Side-chain swaps in an antibody Fv against an S4 domain protein

The target was an RNA-binding S4 domain-containing protein from Actinomycetes.

Target sequence: MNDVPVKLPIRLGQFLKLANLAESGAHARELVENGDVLLNGAPCTQRGKQLTEGDKVSAHGETITVVAE

Starting Fv, numbered sequentially along each chain: VH: QVQLVQSGAEVKKPGASVKVSCKASGYTFTDLLIHWVRQAPGQGLEWMGWIFPKKGRTNFAQIFQGRVTLTRDTSISTAYMDLNRLKSDDTAVYYCARPFPTKDNINGQTMGVWGAGTTVTVSS VL: DIQMTQSPSSLSASVGDRVTITCQASQDISKKLNWYQQQPGKAPKLLIYDATSLQTGVPSRFSGSGSGTDFTFTISSLQPEDIGTYYCQQFYTGVTFGGGTKLEIK

The two are predicted to dock like this:
Amino acid sequence: MNDVPVKLPIRLGQFLKLANLAESGAHARELVENGDVLLNGAPCTQRGKQLTEGDKVSAHGETITVVAE
Amino acid sequence: QVQLVQSGAEVKKPGASVKVSCKASGYTFTDLLIHWVRQAPGQGLEWMGWIFPKKGRTNFAQIFQGRVTLTRDTSISTAYMDLNRLKSDDTAVYYCARPFPTKDNINGQTMGVWGAGTTVTVSS
Amino acid sequence: DIQMTQSPSSLSASVGDRVTITCQASQDISKKLNWYQQQPGKAPKLLIYDATSLQTGVPSRFSGSGSGTDFTFTISSLQPEDIGTYYCQQFYTGVTFGGGTKLEIK
Repeated sequence: MNDVPVKLPIRLGQFLKLANLAESGAHARELVENGDVLLNGAPCTQRGKQLTEGDKVSAHGETITVVAE
Repeated sequence: QVQLVQSGAEVKKPGASVKVSCKASGYTFTDLLIHWVRQAPGQGLEWMGWIFPKKGRTNFAQIFQGRVTLTRDTSISTAYMDLNRLKSDDTAVYYCARPFPTKDNINGQTMGVWGAGTTVTVSS
Repeated sequence: DIQMTQSPSSLSASVGDRVTITCQASQDISKKLNWYQQQPGKAPKLLIYDATSLQTGVPSRFSGSGSGTDFTFTISSLQPEDIGTYYCQQFYTGVTFGGGTKLEIK
């Protein structure tokens, strides 16, 4: 349902900003480093993690799926 | 340099509980999941669950819901697995494992570094 | 839970043979699948992650392919040290291991 088309490759930190799950780069960094971001249901603390089509990214109780443009 | 050192072998009676420890060194303990996987004699690998040490968040295989508890003590970089209401078919080697992280090449659900295993024997 | 059906459950092959092992997921798991080798008496060793990526230090004769529900693990030329049991593991929703494939040398 919640899909965000993006140009791949994209890193987790970039996606958080683009998908409005984070307000800024600093906010994205804080969320990731604190373990508040889930990738496919598990915490991901690496801002530089490259995402693939079909990945589910969750923050603030929202889950957004990565879709290739 | 990276190590996961597990507690020693345990012999238990049916109905008891067991607590296995997994002490991590050589990396920042709070950064990575710790998975727990068991293997009964002659059988395959069976995932039990993971804990994320930074926040204590856990996830469990459905068959272990209600019987397994995963905890950690971040001050001594140690994860714990408690299994209660033991049965003879819980006899197994219990492993802890963590992801094989690099700066740019990680998923949090690989099991790249493994402990040596802890044998738990449940017999009457 | 996602079930992983691994085939065959055992096989015997000669040194130099091409060996193929498959895993089938009960639903689409994208490329969220890893392969492990376990030699007798030892902890498992990660060989392939994300379906196709070779782990550092793993010989190039090992490879993986597939996406979605059907995955293949291949040893291009079997060596004596490749004996053991091979497991696939999905990580798209929770974690599930396949039942294992025991590989023996004829």

All structures and binding outcomes here were computed predictions, and none was measured in an assay.

The first mutant combined heavy-chain Phe52 to Tyr, Lys103 to Asp and Ile106 to Thr, and was predicted to be harmful. In the parent sequence (the best design so far), Phe52 of CDR-H2 lay against target Gly35, Pro43 and Thr45, while in CDR-H3 Ile106 rested on target Gln46 and Lys103 grazed it. The mutant could not be placed reliably, so no swap could be singled out.

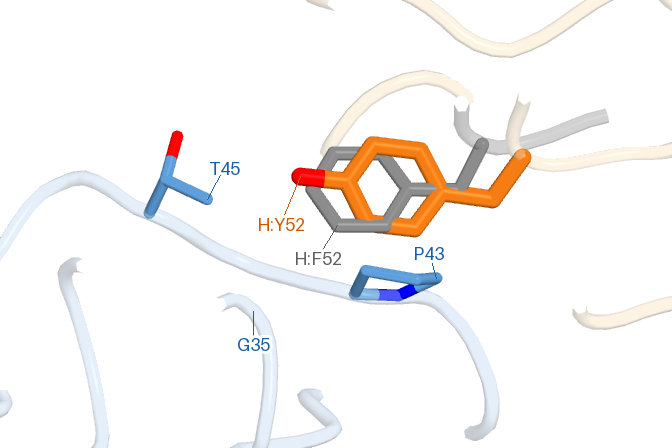
Heavy-chain Phe52 to Tyr, with the old side chain gray, the new one orange, and target Gly35, Pro43 and Thr45 blue. Only one of the repeated predictions is pictured each time, with dashes for its possible hydrogen bonds; the text follows the consensus of the predictions, so the two can differ.

Heavy-chain Phe52 to Met and Thr102 to Ala, with light-chain Asp50 to Gln, were also predicted to be harmful. Thr102 had only brushed target Gln46, and Asp50 had no steady partner. That made the loss of the flat ring against target Pro43 a plausible cause, though the new pose was too uncertain to check.

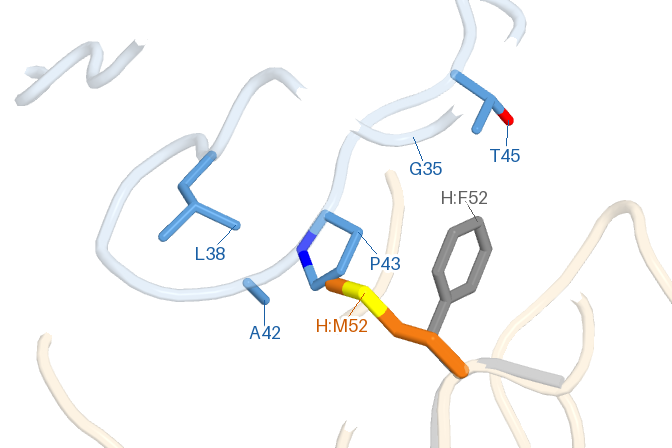
Heavy-chain Phe52 to Met, overlaid on the parent pose near target Gly35, Pro43 and Thr45.

Swapping heavy-chain Ile106 to Ser and Gln109 to Trp was predicted to be harmless but no improvement, so the parent sequence stayed. These CDR-H3 residues had leaned on target Gln46 and Ala42, respectively. Without a dependable pose, it was unclear how such changes in size were tolerated.

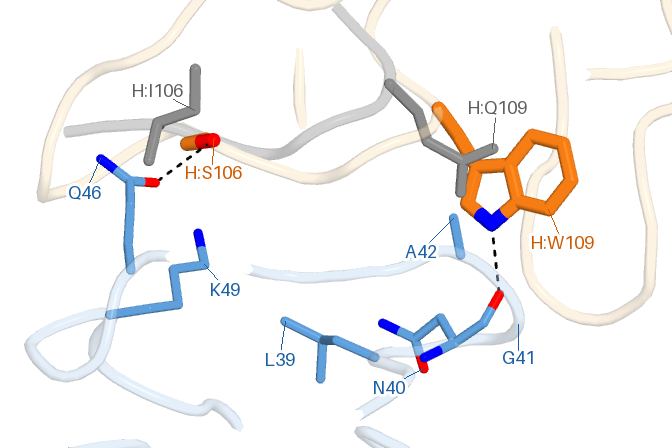
Heavy-chain Ile106 to Ser and Gln109 to Trp, with target Asn40, Ala42, Gln46 and Lys49.

Next came heavy-chain Trp50 to Ile with light-chain Phe91 to Asn, a harmful pair in the prediction. Trp50 had covered target Ala42 and Pro43, while Phe91 of CDR-L3 just reached target Asn40. Removing both rings may have cost nonpolar contact, but the resulting arrangement was unresolved.

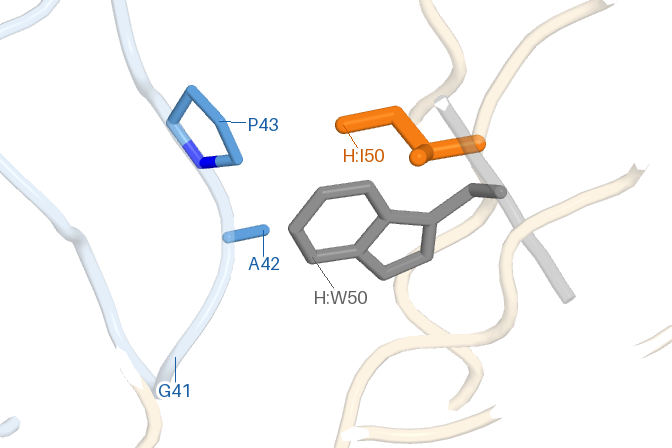
Heavy-chain Trp50 to Ile beside target Gly41, Ala42 and Pro43.

Heavy-chain Pro101 to Ala plus light-chain Asp50 to Tyr was predicted to be harmful. Neither original residue touched the target consistently, and the mutant had no clear placement, so contacts did not explain the result.

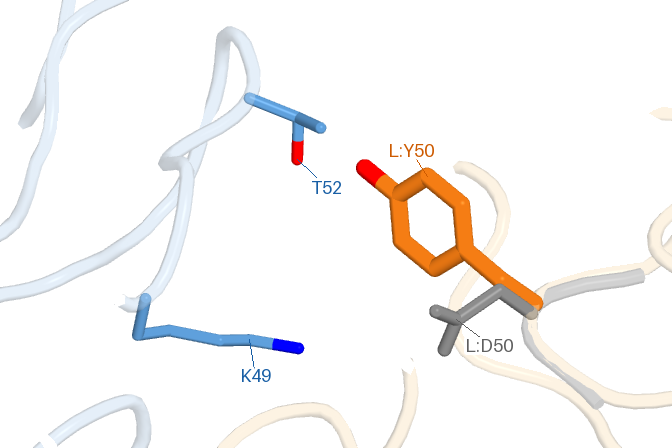
Light-chain Asp50 to Tyr, overlaid on the parent pose near target Lys49 and Thr52.

Heavy-chain Arg57 to Lys and Asn107 to Glu were predicted to be very helpful, and this mutant became the parent sequence. Lys57 lay against target Leu38, as the arginine had. Asn107 had only grazed target Lys49, whereas the longer, negatively charged Glu107 formed a salt bridge with it. Light-chain Ser30 also gained a hydrogen bond to the target Glu53 backbone, light-chain Thr93 gained one to target Lys56, and light-chain Tyr92 settled against target Gly54. Both the charge pairing and the closer light chain may have contributed, but neither swap was tested alone.

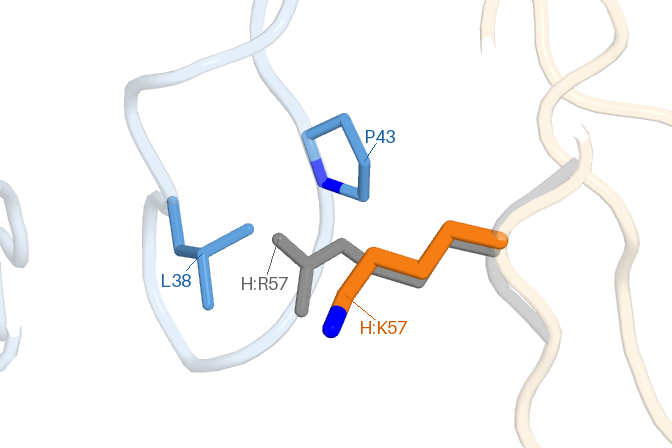
Heavy-chain Arg57 to Lys beside target Leu38 and Pro43.

For heavy-chain Gln109 to His with light-chain Tyr92 to Ser, the predicted effect was very harmful. His109 kept glutamine's hydrogen bond to the target Asn40 backbone and its contact with target Ala42. Tyr92 had spanned target Asn40, Gly54 and Lys56 and bonded to the Gly54 backbone, but here Ser92 scarcely reached Lys56. Heavy-chain Lys55 also lost its salt bridge to target Asp36. This combination apparently gave too little back for those losses.

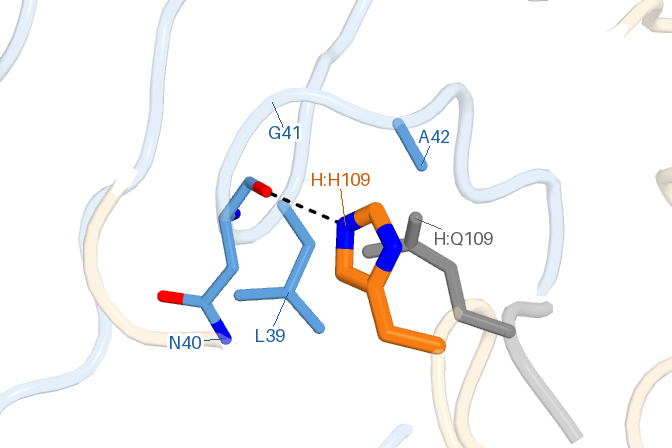
Heavy-chain Gln109 to His beside target Leu39 through Ala42.

The mutant carrying heavy-chain Asp104 to Ser and light-chain Phe91 to Trp was predicted to be very harmful. Asp104 had skimmed target Gly48 and Lys49, and Phe91 had skimmed target Asn40. Losing a negative charge near the lysine or crowding the asparagine could have mattered, though no trustworthy pose showed either.

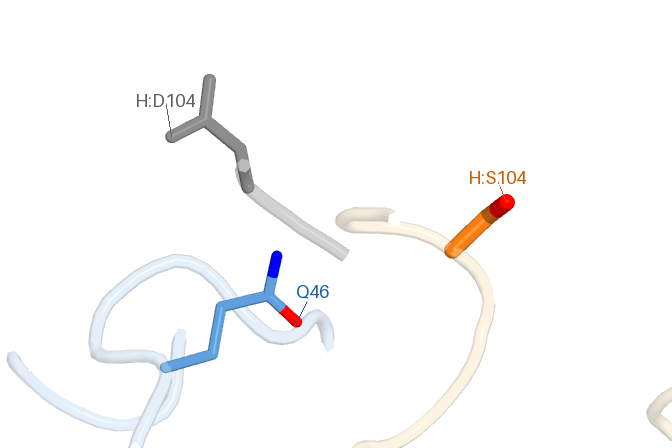
Heavy-chain Asp104 to Ser, overlaid on the parent pose near target Gln46.

Changing heavy-chain Phe52 to Tyr and Lys57 to Tyr was strongly harmful in the prediction. Tyr52 kept target Gly35 and Pro43 but lost Thr45, and Tyr57 left target Leu38 for a faint touch on Gly35 and Asp36. The bridge from heavy-chain Glu107 to target Lys49 vanished, as did the bond from light-chain Thr93 to target Lys56, suggesting that the added bulk shifted the wider interface.

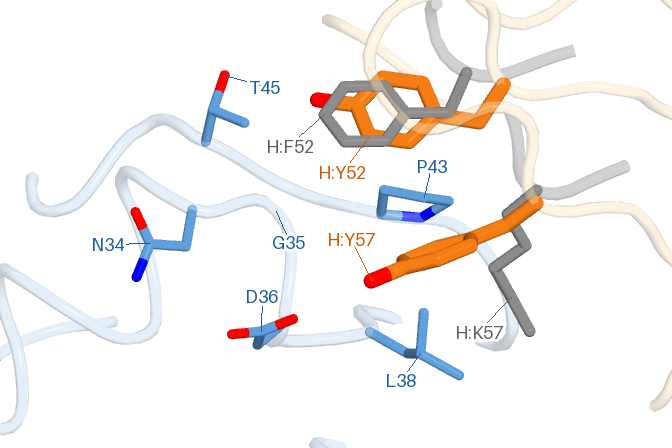
Heavy-chain Phe52 to Tyr and Lys57 to Tyr, with target Gly35, Asp36, Leu38, Pro43 and Thr45.

In CDR-H1, heavy-chain Asp31 to Leu and Leu33 to Phe were predicted to be very harmful. Asp31 had been at the fringe of target Thr45, and Leu33 had sat on target Pro43. A rigid ring may have fitted poorly where leucine did, although the mutant's placement was uncertain.

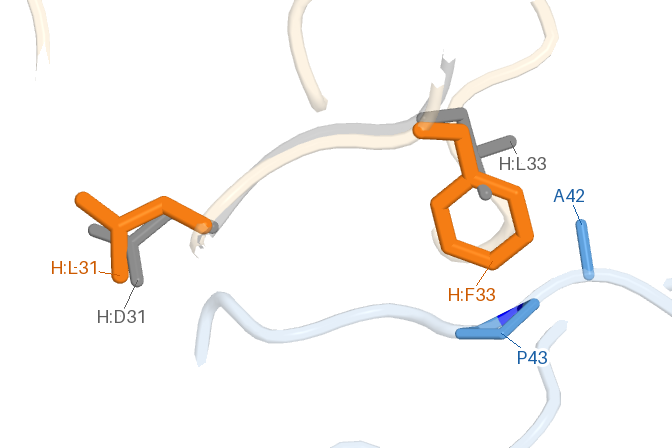
Heavy-chain Asp31 to Leu and Leu33 to Phe, overlaid on the parent pose near target Ala42 and Pro43.

Heavy-chain Gln109 to Asn, with light-chain Phe91 to Tyr and Tyr92 to Ser, was predicted to be helpful, and all three swaps were kept. The shorter Asn109 left target Ala42 but held the bond to the Asn40 backbone. Tyr91 pressed against target Asn40, which phenylalanine had hardly reached. Ser92 gave up tyrosine's contacts but made a backbone hydrogen bond to target Lys56. Because Ser92 had also appeared in a harmful mutant, the accompanying swaps seemed to matter.

The gain came despite heavy-chain Phe52 leaving target Gly35. Heavy-chain Glu107 also traded its bridge to target Lys49 for a hydrogen bond to target Asn40, moving near the like charge of target Asp55, while light-chain Lys32 gained a bond to the target Glu53 backbone.

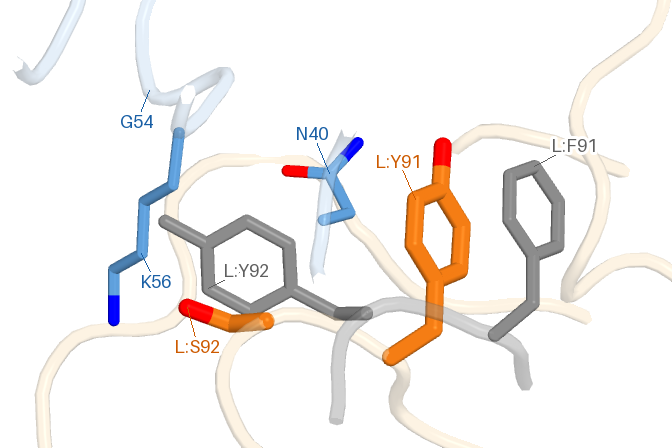
Light-chain Phe91 to Tyr and Tyr92 to Ser, with target Asn40, Gly54 and Lys56.

Heavy-chain Pro101 to Glu and Ile106 to Thr, a helpful pair by prediction, joined the parent sequence. Ile106 had rested on target Gln46 and made a backbone hydrogen bond to it. Thr106 kept that bond and added one through its hydroxyl, a natural partner for a glutamine amide. Heavy-chain Thr102 also gained a backbone bond to Gln46, while heavy-chain Phe52 left target Thr45. Glu101 had no steady contact, like the proline, but could have reshaped the loop, so the credit stayed with the pair.

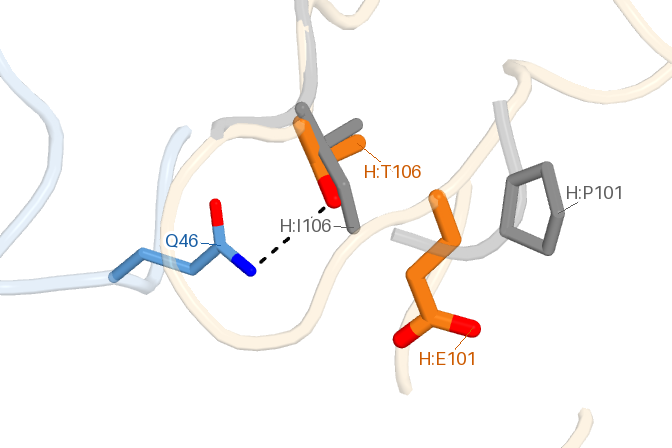
Heavy-chain Pro101 to Glu and Ile106 to Thr, with target Gln46.

Together, heavy-chain Leu33 to Tyr, Phe52 to Ile and Lys57 to Asp were predicted to be very harmful. Leu33 and Phe52 had both rested on target Pro43, while Lys57 by now only brushed target Leu38. No reliable pose emerged, but a disturbed fit around the proline or a new acid near target Asp36 could have been responsible.

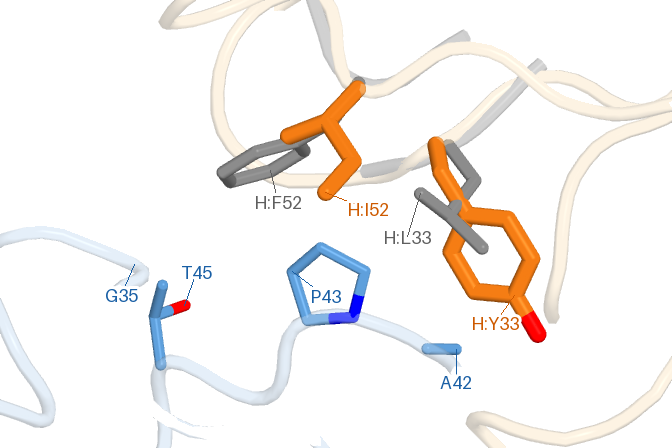
Heavy-chain Leu33 to Tyr and Phe52 to Ile, overlaid on the parent pose near target Gly35, Ala42, Pro43 and Thr45.

Light-chain Ser30 to Asn and Tyr91 to Glu had a very harmful predicted effect. In CDR-L1, Asn30 lost serine's hydrogen bond to the target Glu53 backbone, and Glu91 retained little of the ring's contact with target Asn40. Light-chain Lys32 also let go of target Glu53 and Gly54. Heavy-chain Phe52 regained target Gly35 and Thr45, apparently too little to offset the looser light chain.

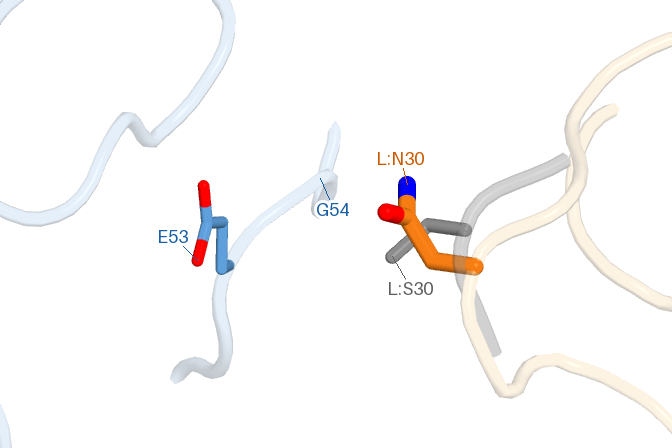
Light-chain Ser30 to Asn beside target Glu53 and Gly54.

Heavy-chain Phe52 to His with Thr102 to Ile was predicted to be highly harmful. Phe52 had covered target Pro43, and Thr102 had made a backbone bond to target Gln46. A more polar ring might have suited the proline less, or isoleucine might have disturbed CDR-H3, but the pose was too doubtful to tell.

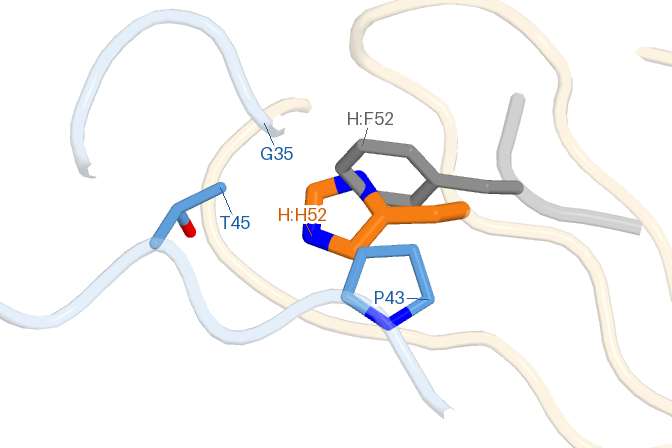
Heavy-chain Phe52 to His beside target Gly35, Pro43 and Thr45.

The swaps of heavy-chain Asp104 to Val and Thr106 to Ser were predicted to be harmful. Val104 stayed peripheral, like the aspartate, but removed a negative charge near target Lys49. Ser106 made backbone bonds to target Gln46 and Lys49, yet lost threonine's side-chain bond to Gln46. In this loop, threonine's methyl group may have helped aim the hydroxyl.

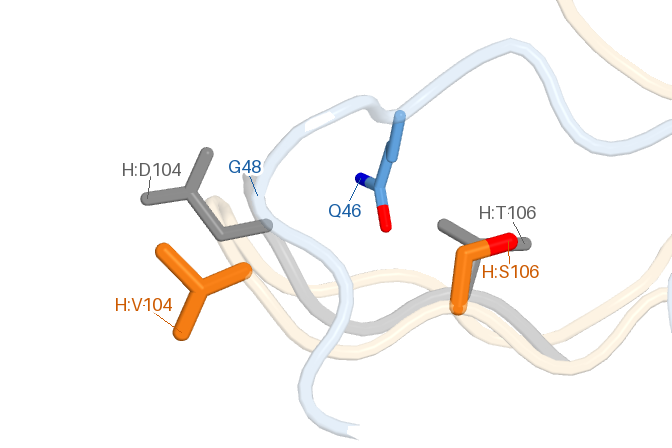
Heavy-chain Asp104 to Val and Thr106 to Ser, with target Gln46 and Gly48.

Heavy-chain Gly108 to Lys with light-chain Tyr91 to His came out as very harmful in the prediction. Gly108 had lightly touched target Ala42, and Tyr91 had lain against target Asn40. Lysine may have crowded the loop, or histidine covered the asparagine less well, though no dependable structure supported either idea.

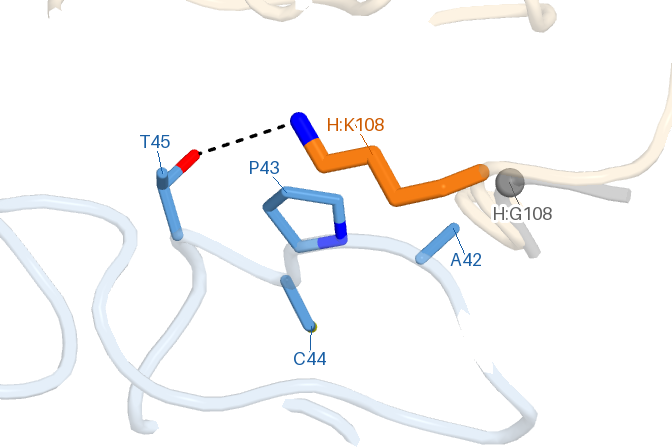
Heavy-chain Gly108 to Lys beside target Ala42 through Thr45.

The best design carried heavy-chain Lys57, Glu101, Thr106, Glu107 and Asn109 with light-chain Tyr91 and Ser92. It was predicted to be far better than the start, with a confidently modelled interface.

Final Fv: VH: QVQLVQSGAEVKKPGASVKVSCKASGYTFTDLLIHWVRQAPGQGLEWMGWIFPKKGKTNFAQIFQGRVTLTRDTSISTAYMDLNRLKSDDTAVYYCARPFETKDNTEGNTMGVWGAGTTVTVSS VL: DIQMTQSPSSLSASVGDRVTITCQASQDISKKLNWYQQQPGKAPKLLIYDATSLQTGVPSRFSGSGSGTDFTFTISSLQPEDIGTYYCQQYSTGVTFGGGTKLEIK

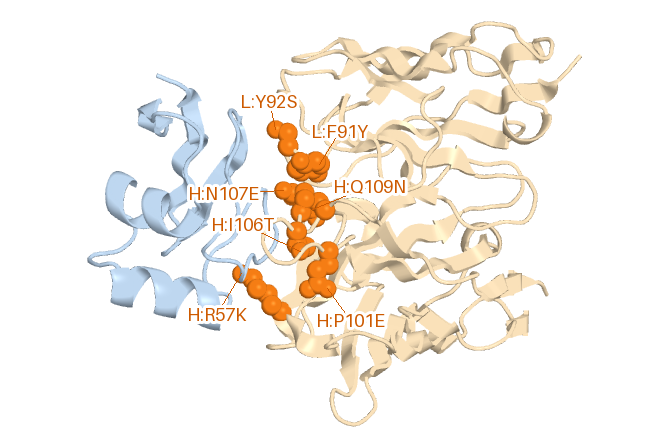
The final complex, with the target pale blue, the binder pale orange and side chains that differ from the start as orange spheres.

Overall, the predictions favored a small nonpolar patch within a largely polar interface. Heavy-chain Leu33, Trp50 and Phe52 surrounded target Pro43. Nearby, heavy-chain Lys54 and Lys55 bonded to the target backbone at Glu33 and Asn34, and Lys55 paired with target Asp36. CDR-H3 held target Gln46 through backbone bonds and the hydroxyl of heavy-chain Thr106, while heavy-chain Asn105 bonded to target Lys49. Target Asn40 suited an amide at heavy-chain 109 and tyrosine at light-chain 91. The target stretch from Thr52 to Lys56 suited small polar residues at light-chain 30, 92 and 93, plus light-chain Lys32 opposite target Asp55.

The predictions argued against replacing the residues around target Pro43, enlarging heavy-chain Gly108, removing heavy-chain Asp104, or putting Asn, Trp, Glu or His at light-chain 91. Every mutant held several swaps, so these preferences were inferred from combinations.